User: Which surface of the target, a response regulator transcription factor, does this nanobody cover?

Target sequence: MAAGEAVYGPHVARRLKAFFTAGAGMAAKPFPELSDGEREVLRLVAAGLGNQAIAQRLHLSEKTVRNRVSTIFTKLDVANRAEAIVKARQGGLN

Starting nanobody: DVQLVESGGGLVQPGGSLRLSCAASESIAYIDTMAWYRQGPGEQRELVAVITSGGSTGYADSVKGRFTISRDNAKNMVYLLMSNLRPEDTAVYYCNRDYNSPWGQGTQVTVSS

Backbone model:
Amino acid sequence: MAAGEAVYGPHVARRLKAFFTAGAGMAAKPFPELSDGEREVLRLVAAGLGNQAIAQRLHLSEKTVRNRVSTIFTKLDVANRAEAIVKARQGGLN
Amino acid sequence: DVQLVESGGGLVQPGGSLRLSCAASESIAYIDTMAWYRQGPGEQRELVAVITSGGSTGYADSVKGRFTISRDNAKNMVYLLMSNLRPEDTAVYYCNRDYNSPWGQGTQVTVSS
Repeated sequence: MAAGEAVYGPHVARRLKAFFTAGAGMAAKPFPELSDGEREVLRLVAAGLGNQAIAQRLHLSEKTVRNRVSTIFTKLDVANRAEAIVKARQGGLN
Repeated sequence: DVQLVESGGGLVQPGGSLRLSCAASESIAYIDTMAWYRQGPGEQRELVAVITSGGSTGYADSVKGRFTISRDNAKNMVYLLMSNLRPEDTAVYYCNRDYNSPWGQGTQVTVSS
């Protein structure tokens, strides 16, 4: 999607990018709107770990994990942890 | 590993209701996330609903507003109340803690007139 992204709104561009990656026959990273670090946190959320366990696993403070989880919820447009888990597991981050 | 046994499935007419039960072989009080999945004929197993230890719930779009997940940690039970059932809800239903844990036999739900 070279020259066309600026012409479309961000949500349309995201859907077009997802459509093209799905149709290319090559595996794409799930949730491309997330950074690699955010995706790692989401994977642990989907695995059922709470924030304290995530913080211990990643050697981060609980406050840092809480902030990243909040950012993930915003980026995924989910209202709570269970919705994030549903979205993540449906997207292959079991 | 906890073993989970699903029950409560059956044949029901469209618009009907069923309550599925999931009995755990040991305490689930310390298991943060419990879930229901389903697998229709010839389809991949899909996530239906999630409940956390804090009580938050989440649902696949296809079942929002019709299904309710709950848990009773004292009885080591997880439930799925299914209302306004449709033929496309026909599937074997499984409860599990996550995708990578061993699956039980499931319970068959058939929605047909």

Advisor: A largely helical patch. Binder L47 lies against target V86 and R89, binder V50 against A82, I85 and V86, and binder T52 against A82. Binder S56 sits by target N80, and binder Y99 reaches N94. All structures and binding outcomes here are computed, not measured.

Numbering runs sequentially along each chain, without an antibody scheme. Mutations are always in the nanobody, and the residues they touch are the target's. Each step is compared with the reference, the best design so far.

User: In CDR2, S56 touches N80 and hydrogen-bonds to the A82 backbone. Would S56→N strengthen the grip?

Advisor: No, the predicted grip is far weaker, and no reliable bound arrangement emerges. Asparagine may be unable to reproduce serine's backbone bond in this setting.

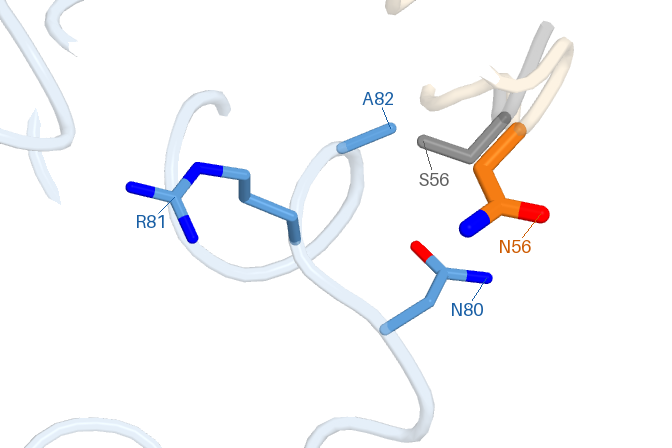
S56→N near target N80, R81 and A82, with old side chains gray, new ones orange and target residues blue. Dashes in these pictures mark polar contacts in a single prediction; the discussion ignores those that don't recur across predictions.

User: V50 rests on A82, I85 and V86. Y59 grazes V86, R97 grazes R89, and D98 grazes A47 and R89. Does V50→R/Y59→F/R97→L/D98→E bind more tightly or more loosely?

Advisor: Much more loosely, by prediction, with no dependable placement. A long, charged arginine on that hydrophobic patch is a plausible cause, but the mutations cannot be separated.

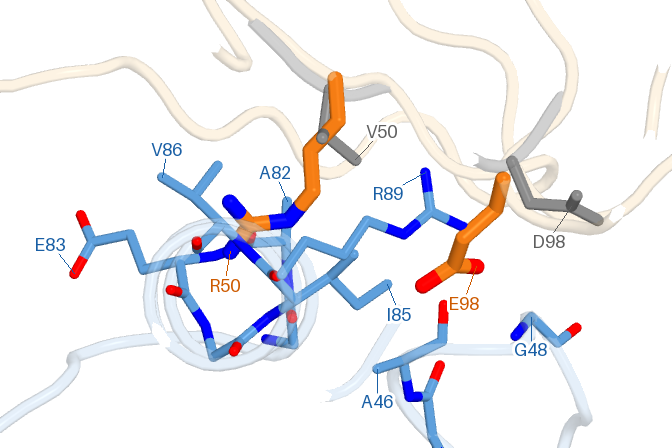
V50→R and D98→E overlaid on the earlier pose, near target A82, I85, V86 and R89.

User: T33 in CDR1 lightly brushes G48, I85 and R89. Is T33→Y positive, negative or null for affinity?

Advisor: Strongly negative in the prediction, which finds no convincing complex. The rigid ring may be too bulky for the space between the target's loop and helix.

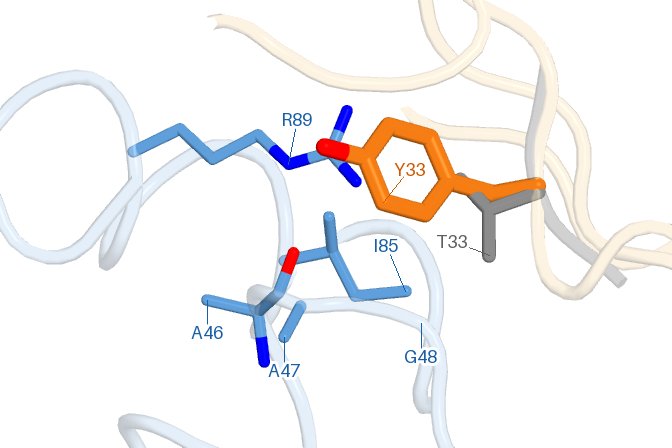
T33→Y overlaid on the earlier pose, near target G48, I85 and R89.

User: Would V50→T, at the contact with A82, I85 and V86, outcompete the reference?

Advisor: No, it is predicted to lose badly, without settling on the target. Threonine has nearly valine's shape but swaps a methyl for a hydroxyl, which suggests that this patch needs a nonpolar partner.

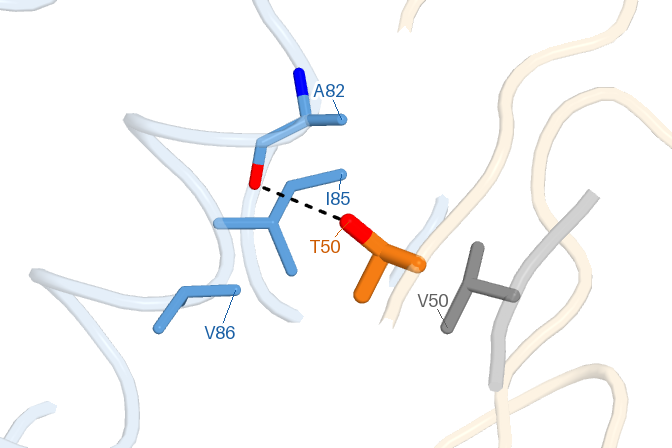
V50→T beside target A82, I85 and V86.

User: D32 just reaches G48. Would binding suffer with D32→L?

Advisor: Yes, predicted binding suffers greatly, and the placement becomes uncertain. So light a contact explains little, though a polar side chain may suit this glycine-rich loop better than a greasy one.

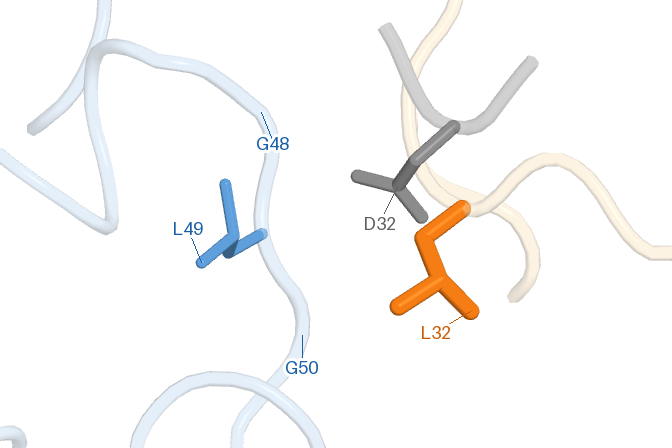
D32→L beside target G48, L49 and G50.

User: Take D32→E/T33→Q/S56→E/G58→A. D32 and T33 skim G48, T33 also skims I85 and R89, S56 meets N80 and A82, and G58 grazes A82, E83 and V86. Could this weaken the interaction?

Advisor: Unlikely; it is predicted to strengthen it, and this becomes the reference. E32 lies against G48 and G50, and Q33 against G48 and I85. E56 keeps N80 and bonds to the R81 backbone, while A58 settles onto A82, E83 and V86. Binder L47 gains I85 and Y99 gains R89, although V50 loses V86. Longer polar side chains and an added methyl probably close gaps, but no single mutation can take the credit.

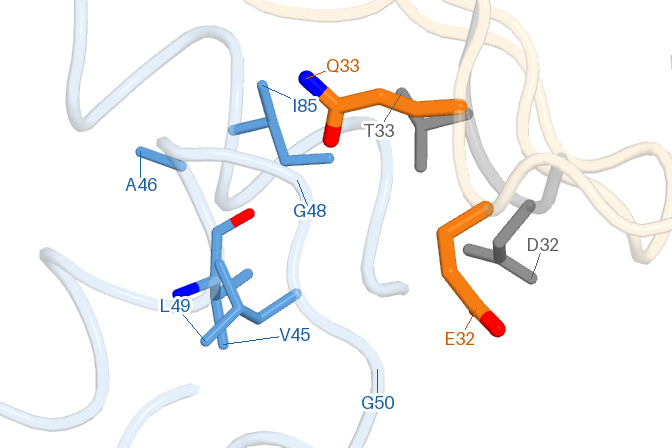
T33→Q and D32→E near target G48, G50 and I85, with the old binder overlaid on the new pose.

User: V50 now touches A82 and I85, and A58 touches A82, E83 and V86. Would V50→S/A58→F tighten the hold?

Advisor: No, the modelled hold is far weaker, with no trustworthy complex. Serine gives up nonpolar contact, while phenylalanine may crowd the helix. Either could be responsible.

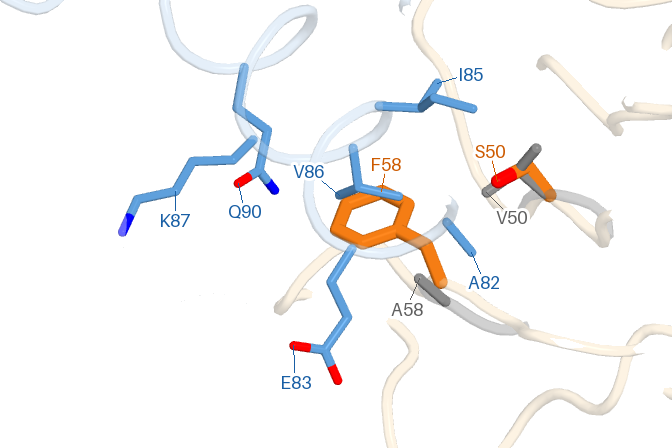
A58→F and V50→S overlaid on the earlier pose, near target A82, E83, I85 and V86.

User: D98 in CDR3 now rests against A47, and A58 against that same helix. Is A58→Y/D98→M tighter or looser?

Advisor: Far looser, according to a prediction that cannot place it reliably. A ring may again overfill the space alanine occupies, though methionine could contribute.

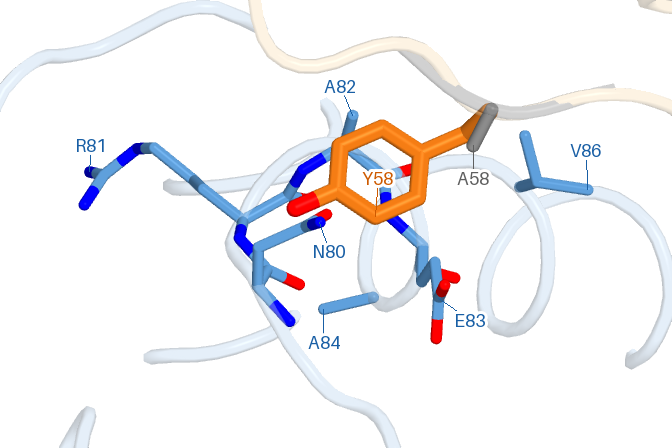
A58→Y overlaid on the earlier pose, near target A82, E83 and V86.

User: How would you rate V50→L/A58→F/Y59→F/D98→L? V50 and A58 flank A82, Y59 grazes V86, and D98 meets A47.

Advisor: Very negative for predicted affinity, with no clear binding mode. Enlarging both residues beside A82 could push the surfaces apart, however hydrophobic the replacements, but nothing isolates that effect.

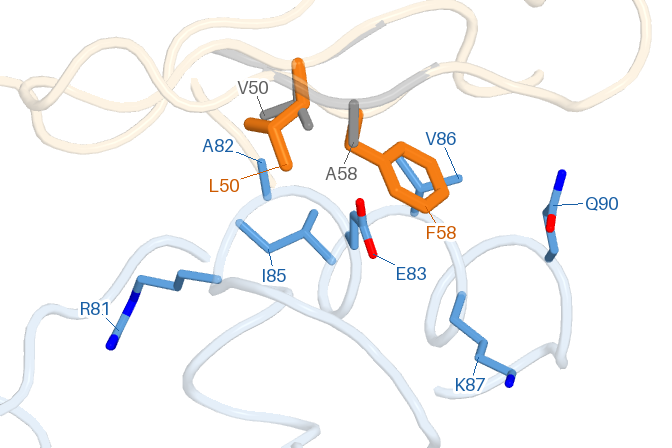
A58→F and V50→L overlaid on the earlier pose, near target A82, I85 and V86.

User: Y59 makes only glancing contact with V86. Would Y59→N outcompete the reference?

Advisor: Yes, the prediction says it would, so N59 is carried forward. It still only skims V86, and the changes lie elsewhere. Binder Q33 gains a hydrogen bond to the V45 backbone, the backbone of binder D61 bonds to Q90, and binder L47 loses I85. Removing the ring may let the nanobody seat itself a little differently.

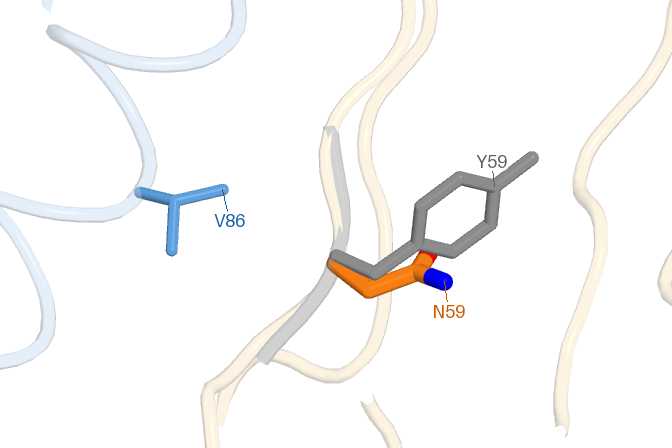
Y59→N beside target V86.

User: T52 sits against R81 and A82, and D98 now only brushes A47. Would binding suffer with T52→V/D98→G?

Advisor: No, predicted binding improves, making this the reference. V52 keeps the same partners and G98 still brushes A47. Binder Y99 gains a backbone-to-backbone hydrogen bond with A47 but leaves R89, and E56 loses its bond to R81. Valine may suit A82 and the nonpolar stem of R81, while glycine may let CDR3 bend toward A47. Their shares are unknown.

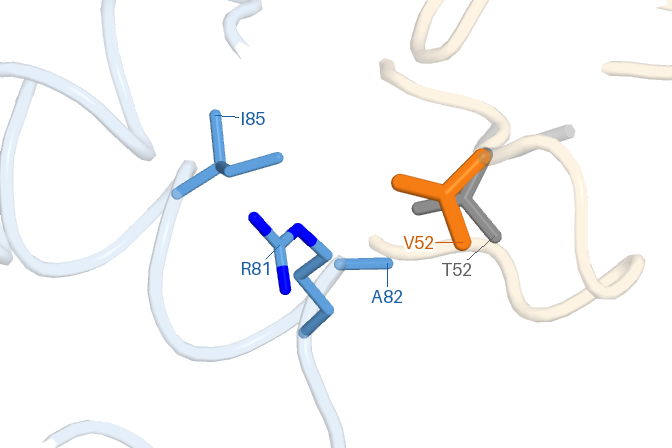
T52→V beside target R81, A82 and I85.

User: Besides that backbone bond, Y99 touches A47 and L49 and hydrogen-bonds to R57. Could Y99→P weaken the interaction?

Advisor: Unlikely; predicted binding stays similar, and the reference stands. Proline keeps only the contact with A47. Perhaps its rigidity offsets the lost bonds, but the contacts do not explain the tie.

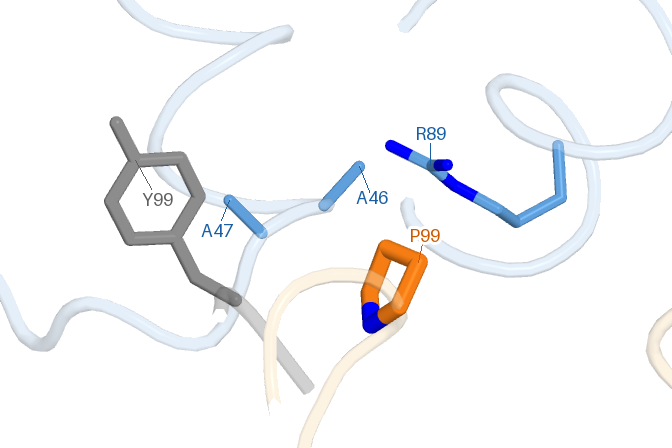
Y99→P near target A46, A47 and R89, with the old binder overlaid on the new pose.

User: E32 and Q33 line the G48 loop, with Q33 bonded to V45. A58 meets A82, E83 and V86, and Y99 meets A47, L49 and R57. Would E32→H/Q33→H/A58→M/Y99→I strengthen the grip?

Advisor: No, the computed grip is much weaker and the docking unreliable. Histidines may lack the flexible reach of glutamate and glutamine, and methionine may crowd the helix. The cause remains open.

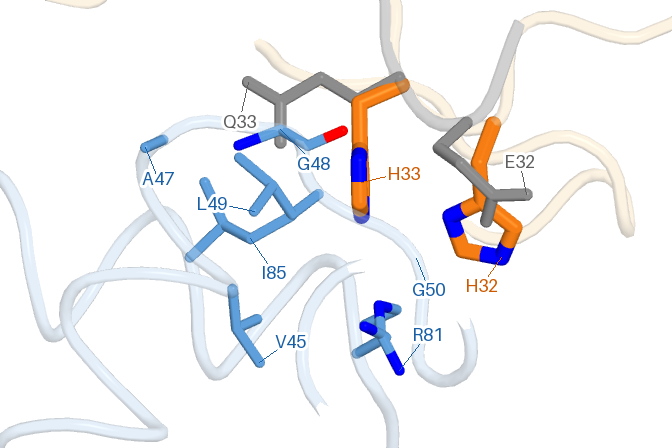
Q33→H and E32→H overlaid on the earlier pose, near target V45, G48 and G50.

User: Is E32→W/A58→Y/N59→G/R97→K tighter or looser? E32 touches G48 and G50, A58 touches the helix around A82, N59 skims V86, and R97 skims A47.

Advisor: It is expected to be far looser, with no well-defined complex. Large rings replace two close-fitting residues, so crowding is plausible, although the other mutations may matter.

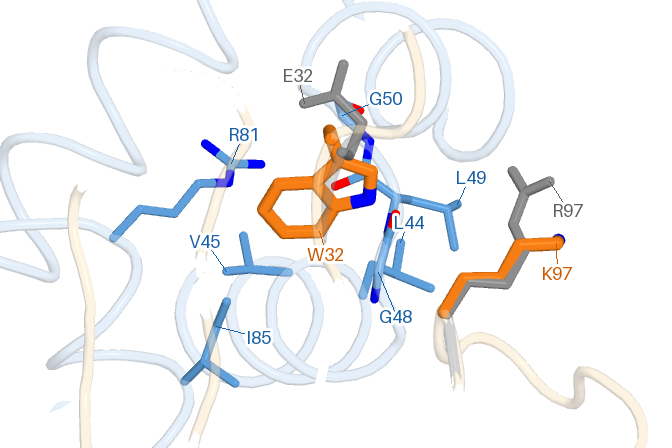
E32→W and R97→K overlaid on the earlier pose, near target G48, L49 and G50.

User: I31 has no steady contact with the target. How does I31→L rate?

Advisor: Null, most likely, for predicted affinity, so I31 stays. Leucine also makes no lasting contact. Neighbouring E32 picks up L49, apparently too small a change to matter.

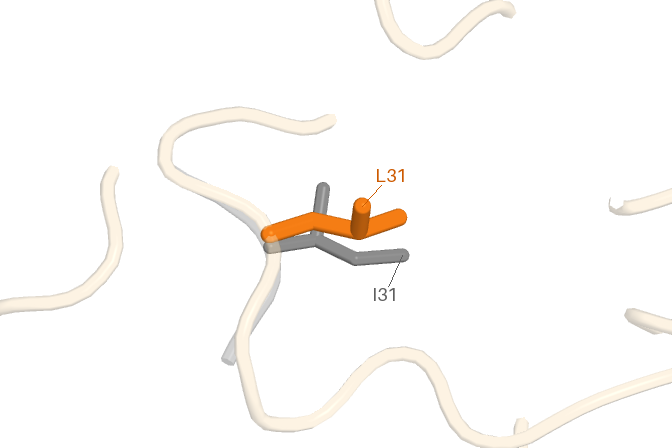
I31→L, with no target residue close enough to draw.

User: G54 has no regular partner, E56 touches N80, N59 skims V86, and Y99 meets A47, L49 and R57. Would G54→S/E56→N/N59→Y/Y99→P outcompete the reference?

Advisor: No, it is predicted to lose. S54 stays clear of the target, N56 keeps N80, Y59 skims V86, and P99 touches A47 and R89 without tyrosine's bonds. The backbone bond from binder D61 to Q90 disappears. That bond arrived with N59, so the returning tyrosine is a suspect, though not an isolated one.

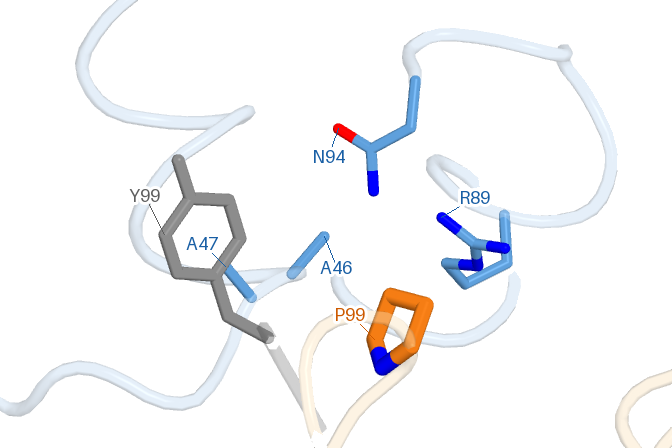
Y99→P near target A47, R89 and N94, with the old binder overlaid on the new pose.

User: E32 meets G48 and G50, E56 meets N80, G98 brushes A47, and Y99 bonds to A47 and R57. Would binding suffer with E32→L/E56→L/G98→I/Y99→I?

Advisor: Yes, severely in the prediction, which yields no credible arrangement. Leucine at 32 echoes the earlier D32→L result, but losing polarity at 56 or flexibility at 98 could also contribute.

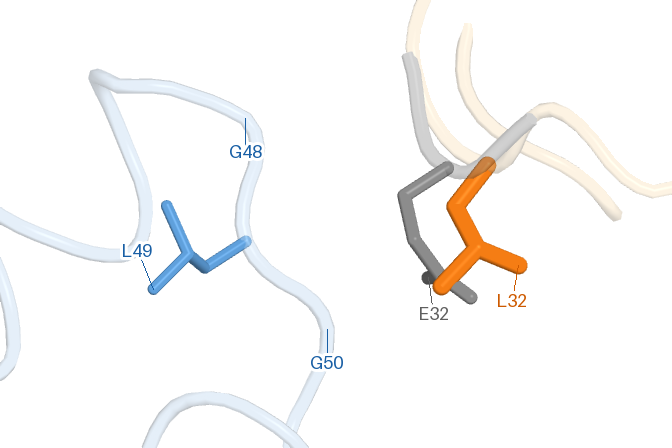
E32→L overlaid on the earlier pose, near target G48, L49 and G50.

User: M34 makes no consistent target contact. Could M34→I weaken the interaction?

Advisor: Unlikely; it should stay similar, by prediction, and M34 is kept. Isoleucine does not engage the target either, so this hydrophobic swap probably leaves the binding face intact.

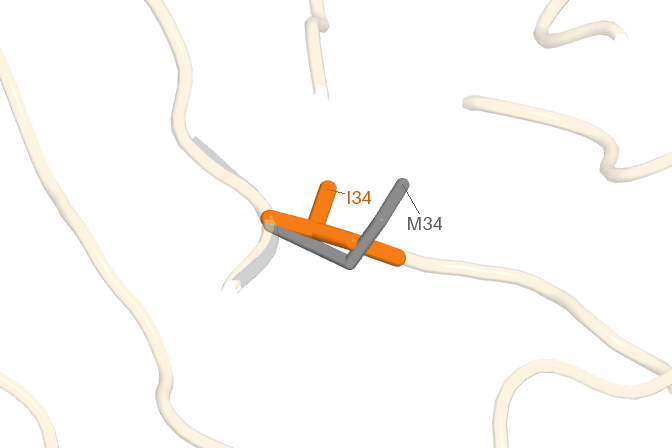
M34→I, with no target residue close enough to draw.

User: Y30 also lacks a steady partner. Would Y30→S strengthen the grip?

Advisor: No, predicted binding stays roughly where it was, and Y30 remains. Serine makes no persistent contact, suggesting that this position contributes little to the interface.

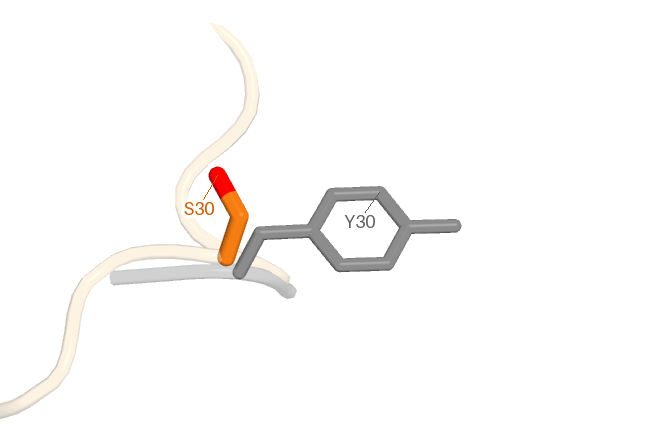
Y30→S, with no target residue close enough to draw.

User: Which design comes out best overall?

Advisor: The one carrying D32→E/T33→Q/T52→V/S56→E/G58→A/Y59→N/D98→G. It is predicted to bind far better than the start, with a confidently modelled interface.

Final nanobody: DVQLVESGGGLVQPGGSLRLSCAASESIAYIEQMAWYRQGPGEQRELVAVIVSGGETANADSVKGRFTISRDNAKNMVYLLMSNLRPEDTAVYYCNRGYNSPWGQGTQVTVSS

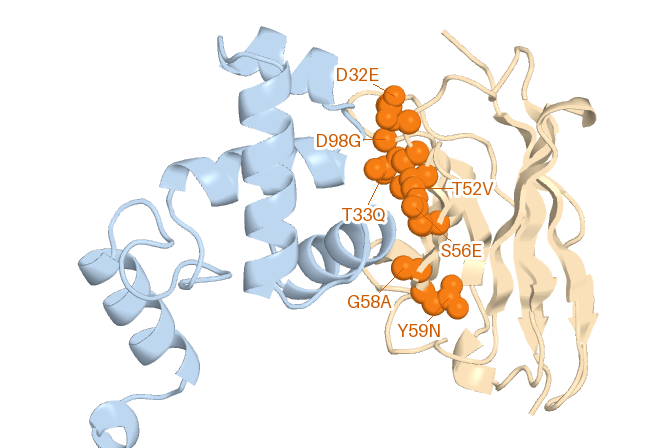
The whole final complex, with the target pale blue, the binder pale orange and side chains that differ from the start as orange spheres.

User: What does this target want from a binder?

Advisor: The predictions favor compact nonpolar side chains against the target helix from R81 to R89: binder V50, V52 and A58, supported by framework L47. Around that core they favor polar residues, with binder E32 along the G48 loop, Q33 bonding to the V45 backbone, E56 beside N80 and D61 bonding to Q90. Asparagine is preferred to tyrosine at binder 59. In CDR3, G98 accompanies a Y99 that engages A47, L49 and R57, though proline at 99 does about as well. Binder positions 30, 31 and 34 tolerate the swaps tried.

The clearest things to avoid in the binder are threonine at 50, leucine at 32, tyrosine at 33 and asparagine at 56, each predicted to be very damaging alone in the starting design. Large side chains at 58 also look unfavorable, although they appear only alongside other mutations.